Antibody Fv design against a Planococcus halotolerans recombinase domain

A glutamate juts from a helix of this target into the antibody's VH loops, with valines close by and a partly hydrophobic patch of strands alongside. The target is the resolvase/invertase-type recombinase catalytic domain-containing protein of Planococcus halotolerans, possibly just one domain of it. All structures and binding changes here are computed by a model that assesses predicted interfaces, and none is measured.

Target sequence: MRAYGKAAITLGELEKSEKMADIRSVIQEVSETGANVVLVVNEMLGTIREGIFIATVLRNEGYEVKWHKQGILVTL

Starting Fv: VH: EVQLLESGGGLVQPGGSLRLSCAASGFISEFLYMNWVRQAPGKGLEWVSSINLKDGSTYYADSLKGRFTISRDNSKNTLYLQMNSLRAEDTAVYYCARWTTGAIHIWGQGTLVTVSS VL: QSVLTQPPSASGTPGQRVTISCTGTSSNILADSVVSWYQQLPGTAPKLLIYGEFIRQSGVPNRFSGSKSGTSASLAISGLRSEDFADYYCGTFDYSTKTTVFGGGTRLEIK

A model of the two together, with the target as the first chain:
């Protein structure tokens, strides 16, 4: 029995995904304006599960990550 | 550092056309929105149009539908605003603006459009 | 359409604290989205002060602060200085229409 229809994304799959590349790209852009904190908005995060995984990936890369009602706060 | 520089403003007669350009220098990611925002003399900020850089979707203020077209040239990192059927009410400074992370983080210095006979 | 309402003017004396409000006039636009604040000094382009409701942009002094409660947002400026004479705008993104909305602006005068 396969996972149901569309399989849920794994942490490893998300880490290498286009979505994570997009998020890293926006973080880079905002940091180059001199900002020390980047709000990654819910529009970019997707599902709650994806948001948790994105936060985990970013923490593993050395960022501080805090929850915000409109997304996640990434401290550079 | 990222900078936005608008050009193409000037004096134009009512009913005329004008194309504004915005050149971005520095790193702009290929996602989220580029915008035009205008400000008539002595008035507040008015959003004009935006384009989603990832999928090319365009959005316009209701009062301007049909007369203005936003577009971009990704190979040259340039944003355009084609303005047709210009009216005196379109007289304003036009700003190029980069929307990311819930706000406009980067503003250009603006280009003045004057519509007068 | 959704409209953000700001007082057209505000004033204070050097060292004082002032608060500028931004209130949604329809539905839950501010409840569902993120508020930002912009400063426009005379003769200049706007610049970002506050995003994510309370996060200061780099270079913005900590005497500027933002908050949001329900359908209303506030920009507070403490320790007023003469260089704070400017127009201040709130802004948000309306996710239902994919449009950007600005308040009408507040002119802050330092007496």

Numbering is sequential along each chain. Binder residues are marked VH or VL, and unmarked ones belong to the target, including that glutamate, Glu29. Each candidate is built on the best design so far and compared with it.

The first candidate is VL Gly52→Ser, at a CDR-L2 position that grazes Leu39 and His68. It is predicted to be a comparable hit to the starting design, which stays in place. The serine also brushes Leu73, while VL Val34 loses Leu39. There seems to be room for a small side chain, but little benefit.

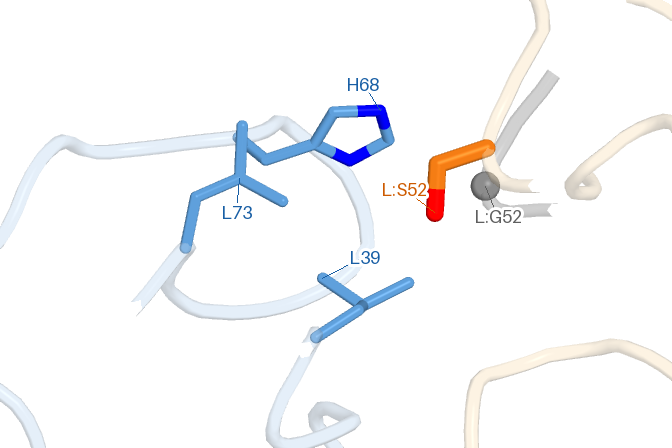
VL Gly52→Ser near Leu39, His68 and Leu73, with the old side chain gray, the new one orange and target residues blue. Dashes in these pictures mark polar contacts in a single prediction; the description keeps to bonds found in a majority of the models.

Next door, VL Glu53→Ile replaces a residue in faint contact with His68. Compared with the best design so far, this binder shows a predicted loss of affinity and is dropped. Isoleucine touches His68 just as faintly, so the contacts offer no explanation. An acidic group may be better suited to the neighborhood of Lys69.

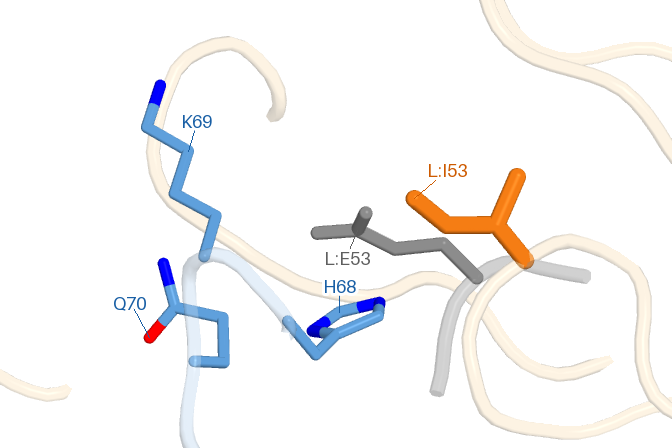
VL Glu53→Ile beside His68, Lys69 and Gln70.

VH Ser29→Arg + Phe31→Pro alters CDR-H1, where the serine lies against Ser25 and hydrogen-bonds to Glu29, and the phenylalanine rests on Asp22. In the model, the pair leaves binding about as it was and is not kept. Arginine retains only Ser25, proline has no lasting contact, and VH Phe27 comes off the helix. The contacts do not reveal why these losses cost so little.

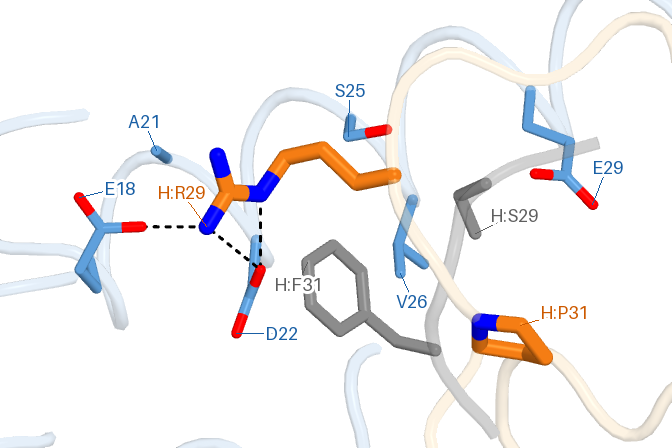
VH Ser29→Arg + Phe31→Pro near Asp22, Ser25 and Glu29.

VL Tyr51→Trp + Tyr95→Asn replaces a framework tyrosine hydrogen-bonded to the Val37 backbone and a CDR-L3 tyrosine resting on Glu43. Predicted affinity moves downward, and both tyrosines stay. Tryptophan spreads over Val37, Val38 and Leu39 without the hydrogen bond, asparagine loses Glu43, and VL Ile55 loses Val37. Either substitution could be responsible.

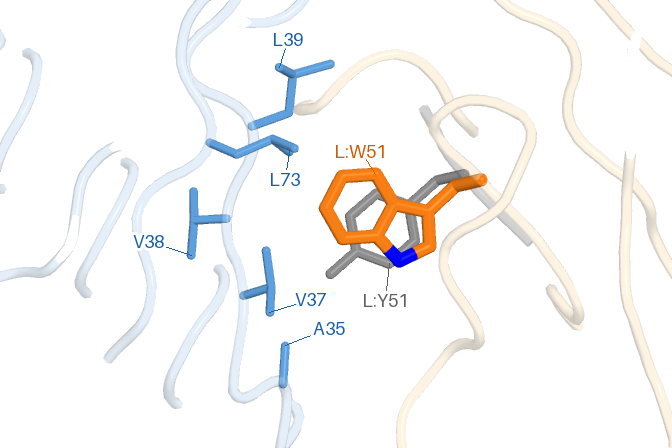
VL Tyr51→Trp beside Val37, Val38 and Leu39.

VH Phe27→Met changes the CDR-H1 ring that lies across Ser25, Gln28 and Glu29. The methionine form is expected to grip the target less tightly and is set aside. It finds no stable contact and VH Leu32 loses Val26, although small gains appear elsewhere. A flat ring probably covers this helix surface better than a flexible chain.

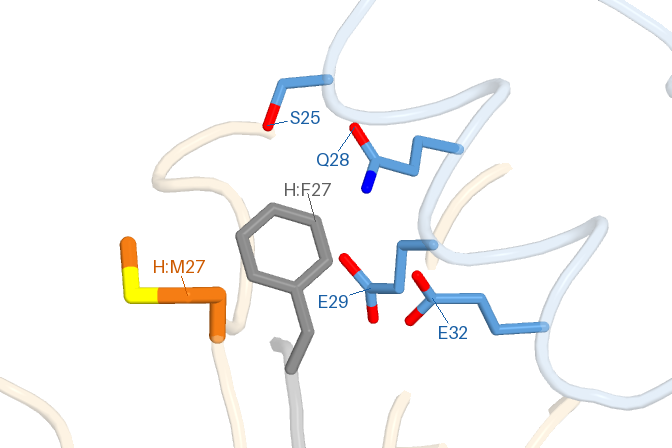
VH Phe27→Met near Ser25, Gln28 and Glu29.

VH Leu32→Met swaps a CDR-H1 residue nestled against Val26 and Met44. Should it be adopted, the model has the target held about equally tightly, so leucine remains. Methionine keeps Met44 and gives up Val26, which suggests that the exact fit here matters little.

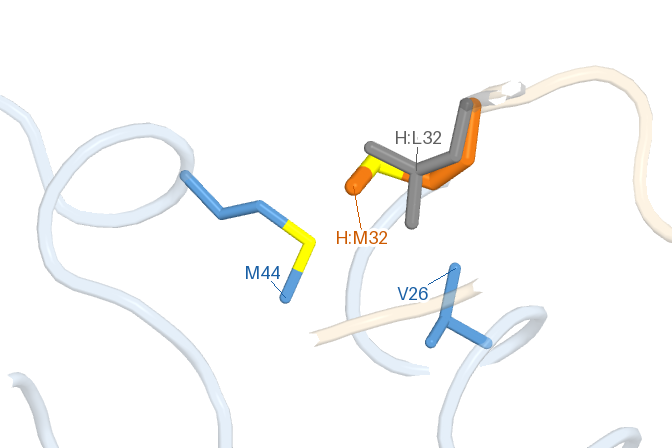
VH Leu32→Met beside Val26 and Met44.

VH Ile28→Met + Arg98→Thr changes a CDR-H1 residue that skims Glu29 and the CDR-H3 arginine that forms a salt bridge with it. This binder is a far weaker predicted hit and is discarded. The model cannot place it reliably on the target. Losing the positive charge opposite Glu29 is the likely cause, though the methionine is not tested separately.

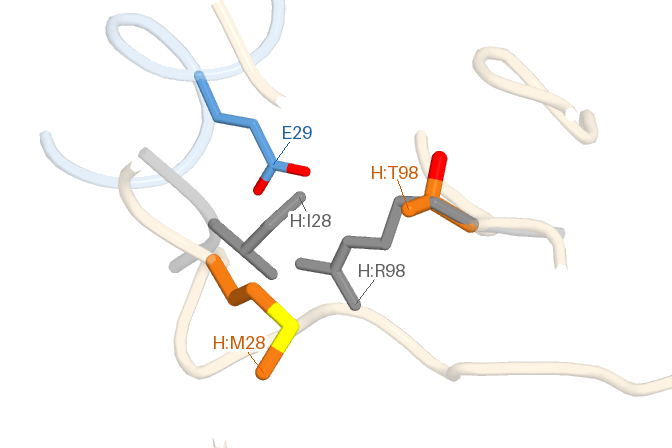
VH Ile28→Met + Arg98→Thr near Glu29, overlaid on the earlier design's pose.

In VL Val34→Thr + Glu53→Asp, the CDR-L1 valine starts against Leu39 and Gln70, and the glutamate at the edge of His68. The candidate shows essentially no change in computed affinity and is not adopted. Threonine keeps only Gln70, which gains a hydrogen bond with the VL Ala31 backbone, and aspartate still skims His68. Preserving shape at one position and charge at the other may explain the tolerance.

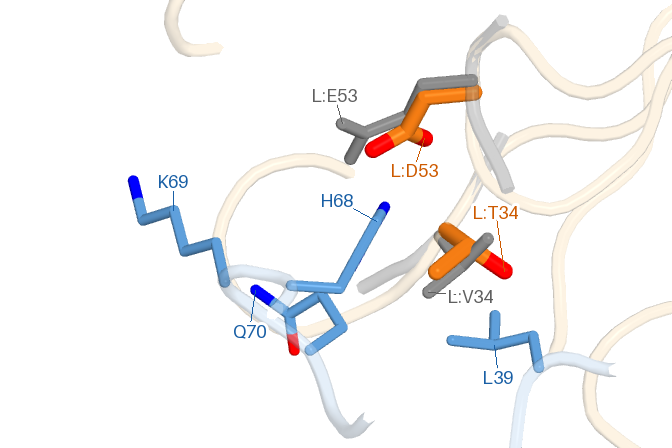
VL Val34→Thr + Glu53→Asp near Leu39, His68 and Gln70.

VH Phe27→Val returns to the ring over Ser25, Gln28 and Glu29. This substitution reduces predicted binding, so phenylalanine stays. Like methionine, valine makes no lasting contact, and an added backbone hydrogen bond between VL Ser58 and Gly34 does not compensate. Hydrophobicity alone appears insufficient here.

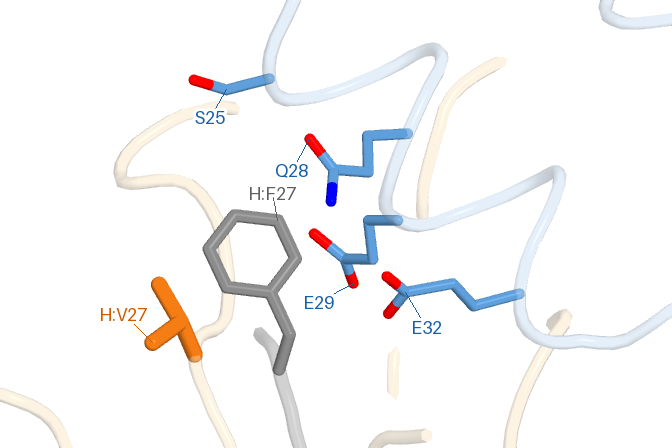
VH Phe27→Val near Ser25, Gln28 and Glu29.

VL Gly52→Arg + Glu53→Asp changes neighbors that lightly touch His68, and in the glycine's case Leu39. Modelled affinity falls sharply, and the candidate is dropped. No dependable binding arrangement emerges. Since the aspartate was tolerated earlier, suspicion falls on arginine, which may be too bulky for a space that accepts glycine or serine.

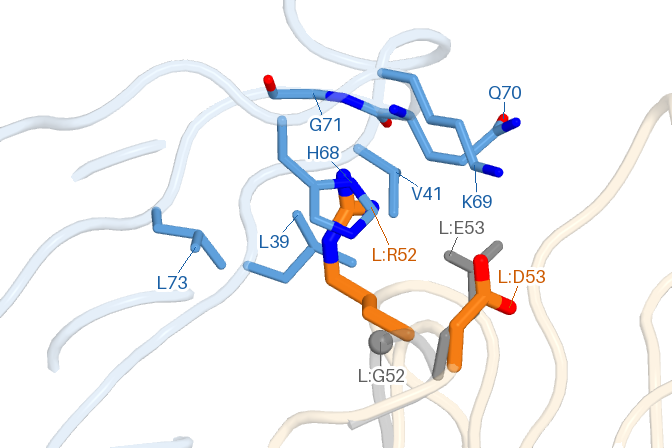
VL Gly52→Arg + Glu53→Asp near Leu39, His68 and Leu73, overlaid on the earlier design's pose.

VH Gly102→Asp + VL Ile55→Leu combines a CDR-H3 position grazing Val41 with a CDR-L2 position resting on Val37 and Leu73. This form is predicted to grip more tightly and becomes the best design so far. Aspartate lies against Leu39, while leucine keeps only Val37. VH Thr100 gains Val30 and VH Thr101 gains Val41 and Met44, as VH Leu32 lets go of Met44. Closer seating of CDR-H3 is a plausible reason, but neither substitution is isolated.

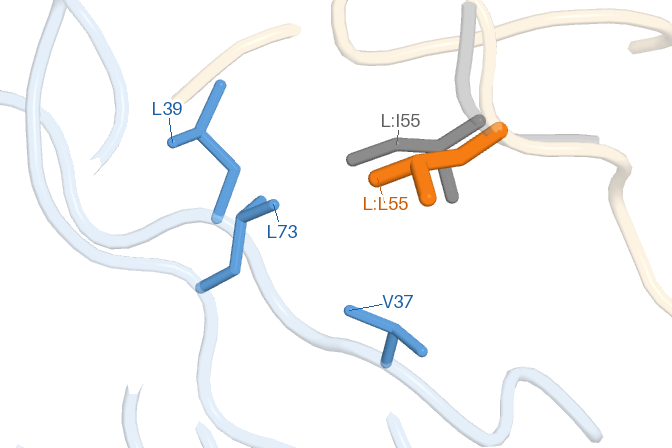
VL Ile55→Leu beside Val37, Leu39 and Leu73.

VL Gly52→Glu + Leu55→Phe enlarges both the glycine bordering Leu39 and His68 and the leucine on Val37. Were it adopted, the target is expected to be held more weakly, so it is passed over. Glutamate hydrogen-bonds to His68 and meets Leu73, and phenylalanine keeps Val37. However, VH Ser29 loses a hydrogen bond to Glu29, VH Thr101 loses Met44 and VL Val34 loses Leu39. Extra bulk in CDR-L2 may shift the whole Fv.

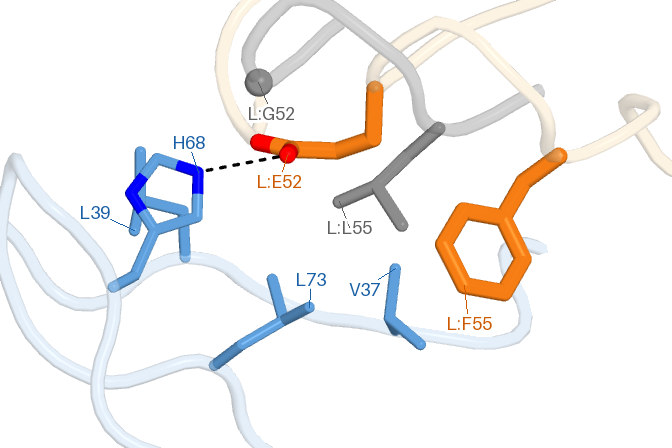
VL Gly52→Glu + Leu55→Phe near Val37, Leu39, His68 and Leu73.

VH Arg98→Lys exchanges the residue that lies against Glu29 and forms a salt bridge with it. The lysine binder is a stronger predicted hit and is carried forward. Both interactions survive, VH Ser29 closes against Glu29, and VH Thr100 gains a hydrogen bond to Glu29 and contact with Val26. Lysine's smaller charged tip probably lets these neighbors gather around the glutamate.

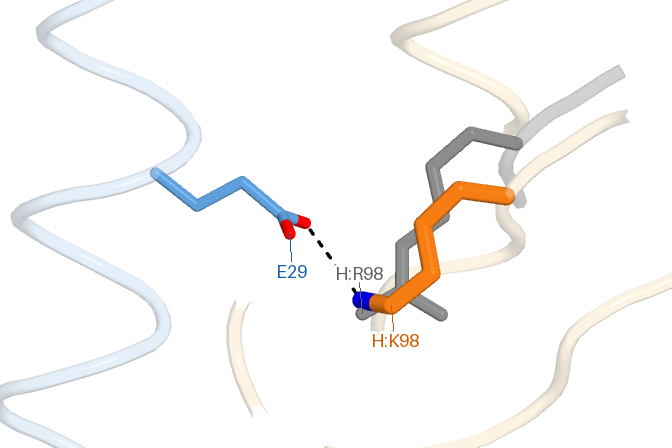
VH Arg98→Lys opposite Glu29.

VH Ile106→Thr + VL Asp32→Gly + VL Leu55→Tyr changes a CDR-H3 residue against Glu29 and Thr33, a CDR-L1 residue skimming Gln70, and the leucine on Val37. The candidate shows a large predicted loss of affinity and is not kept. Threonine only brushes Thr33, glycine stays marginal, and tyrosine reaches Val37 and Leu73 while VL Phe54 loses Leu73. Despite gains elsewhere, VH Thr100 loses Val26 and its hydrogen bond to Glu29. Loosening around Glu29 may matter, but the three effects cannot be separated.

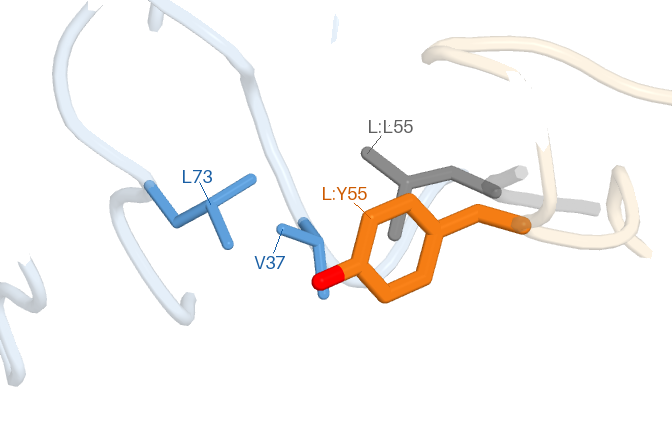
VL Leu55→Tyr beside Val37 and Leu73.

In VH Phe31→Tyr + VH Leu32→Ser + VL Leu55→Ile, the phenylalanine by now covers Asp22, Val26 and Met44, VH Leu32 has no stable contact, and VL Leu55 rests on Val37. The combination boosts computed binding and becomes the best design so far. Tyrosine keeps the ring's contacts and adds a hydrogen bond to Glu43, serine stays clear of the target, and the restored isoleucine holds Val37. The new hydroxyl on the ring is an attractive explanation, though not one tested alone.

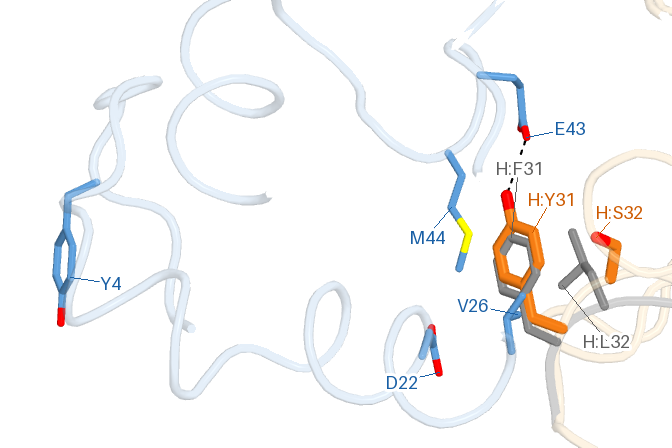
VH Phe31→Tyr + Leu32→Ser near Asp22, Val26, Glu43 and Met44.

VH Ser29→Gly + Lys98→Tyr + His105→Tyr replaces the serine touching Ser25 and hydrogen-bonded to Glu29, the lysine paired with Glu29, and a CDR-H3 histidine on Val30. Predicted affinity drops steeply, and the candidate is discarded. The model finds no trustworthy placement, as in the earlier candidate lacking a positive charge at VH position 98. That again points to the salt bridge, although the other substitutions may contribute.

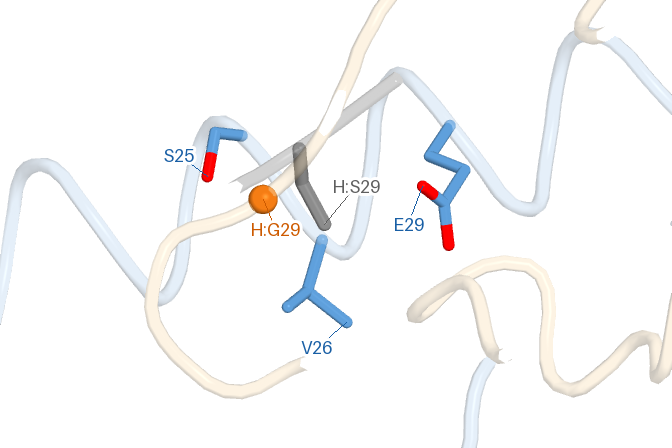
VH Ser29→Gly near Ser25, Val26 and Glu29, overlaid on the earlier design's pose.

VH Tyr31→Ser + Thr101→Pro changes the ring spanning Asp22, Val26, Glu43 and Met44, and a threonine that touches Val26 and Met44 and hydrogen-bonds to the Leu39 backbone. This form is expected to grip far less tightly and is dropped. Serine reaches only Asp22, with a hydrogen bond, while proline meets Val41 and Met44 but cannot donate one. VH Ser29 and VH Thr100 each lose a hydrogen bond to Glu29, suggesting that the disturbance spreads through both loops.

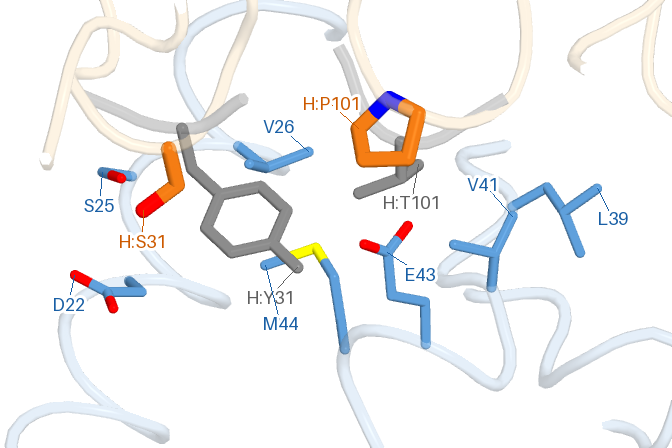
VH Tyr31→Ser + Thr101→Pro near Asp22, Val26, Leu39, Glu43 and Met44.

VH Phe27→Gln + VH Ser29→Asn + VL Phe54→Gln puts amides in place of the ring over Ser25, Gln28 and Glu29, the serine touching Ser25 and bonded to Glu29, and a CDR-L2 ring against His68 and Leu73. With these adopted, the model has the target held more weakly, so they are not kept. VH Gln27 only grazes Glu29 and VL Gln54 has no lasting contact. Asparagine gains hydrogen bonds to Ser25, but these apparently cannot make up for the missing rings.

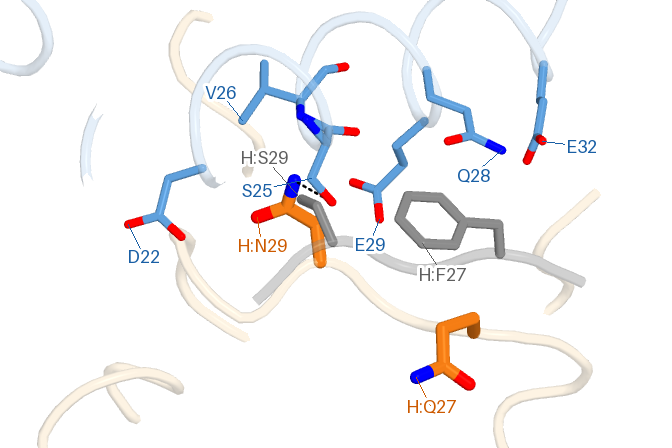
VH Phe27→Gln + Ser29→Asn near Ser25, Val26, Gln28 and Glu29.

The best design overall carries VH Phe31→Tyr + Leu32→Ser + Arg98→Lys + Gly102→Asp, with VL back at its starting sequence. It is predicted to bind far better than the starting Fv, through a confidently modelled interface.

Final Fv: VH: EVQLLESGGGLVQPGGSLRLSCAASGFISEYSYMNWVRQAPGKGLEWVSSINLKDGSTYYADSLKGRFTISRDNSKNTLYLQMNSLRAEDTAVYYCAKWTTDAIHIWGQGTLVTVSS VL: QSVLTQPPSASGTPGQRVTISCTGTSSNILADSVVSWYQQLPGTAPKLLIYGEFIRQSGVPNRFSGSKSGTSASLAISGLRSEDFADYYCGTFDYSTKTTVFGGGTRLEIK

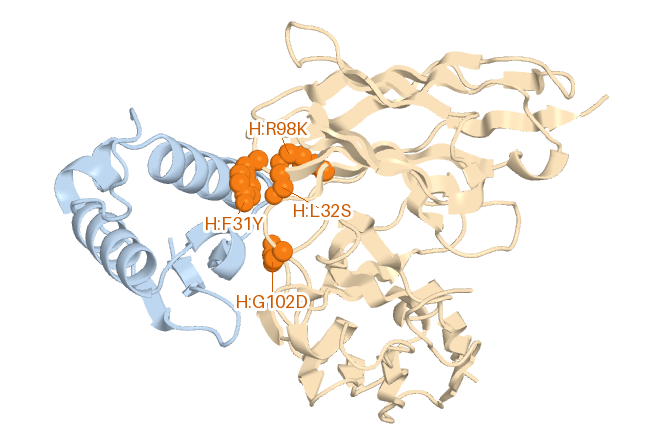
The whole final complex, with the target pale blue, the binder pale orange and side chains that differ from the start as orange spheres.

The predictions favor a binder built around Glu29, with a positive charge at VH position 98, lysine ahead of arginine, supported by hydrogen bonds from VH Ser29 and VH Thr100 and contact from VH Ile106. Along the same helix they favor the ring of VH Phe27, although one candidate lost its contacts without penalty, and VH Tyr31 reaches from Val26 to Glu43. VH Lys54 pairs with Glu18 and Asp22 but was never varied. At the strands, the favored design uses VH Thr101 and VL Tyr51 to hydrogen-bond to the target backbone, VH Asp102 against Leu39, and hydrophobic VL Phe54 and VL Ile55 against Leu73 and Val37.

The predictions argue against an uncharged VH position 98, non-aromatic replacements for VH Phe27 and isoleucine at VL position 53. They also discourage large side chains at VL position 52, aromatics at VL position 55, and stripping the ring and hydroxyl from VH positions 31 and 101. Only the warnings about VH Phe27 and VL position 53 rest on single substitutions, and the rest are inferred from combinations.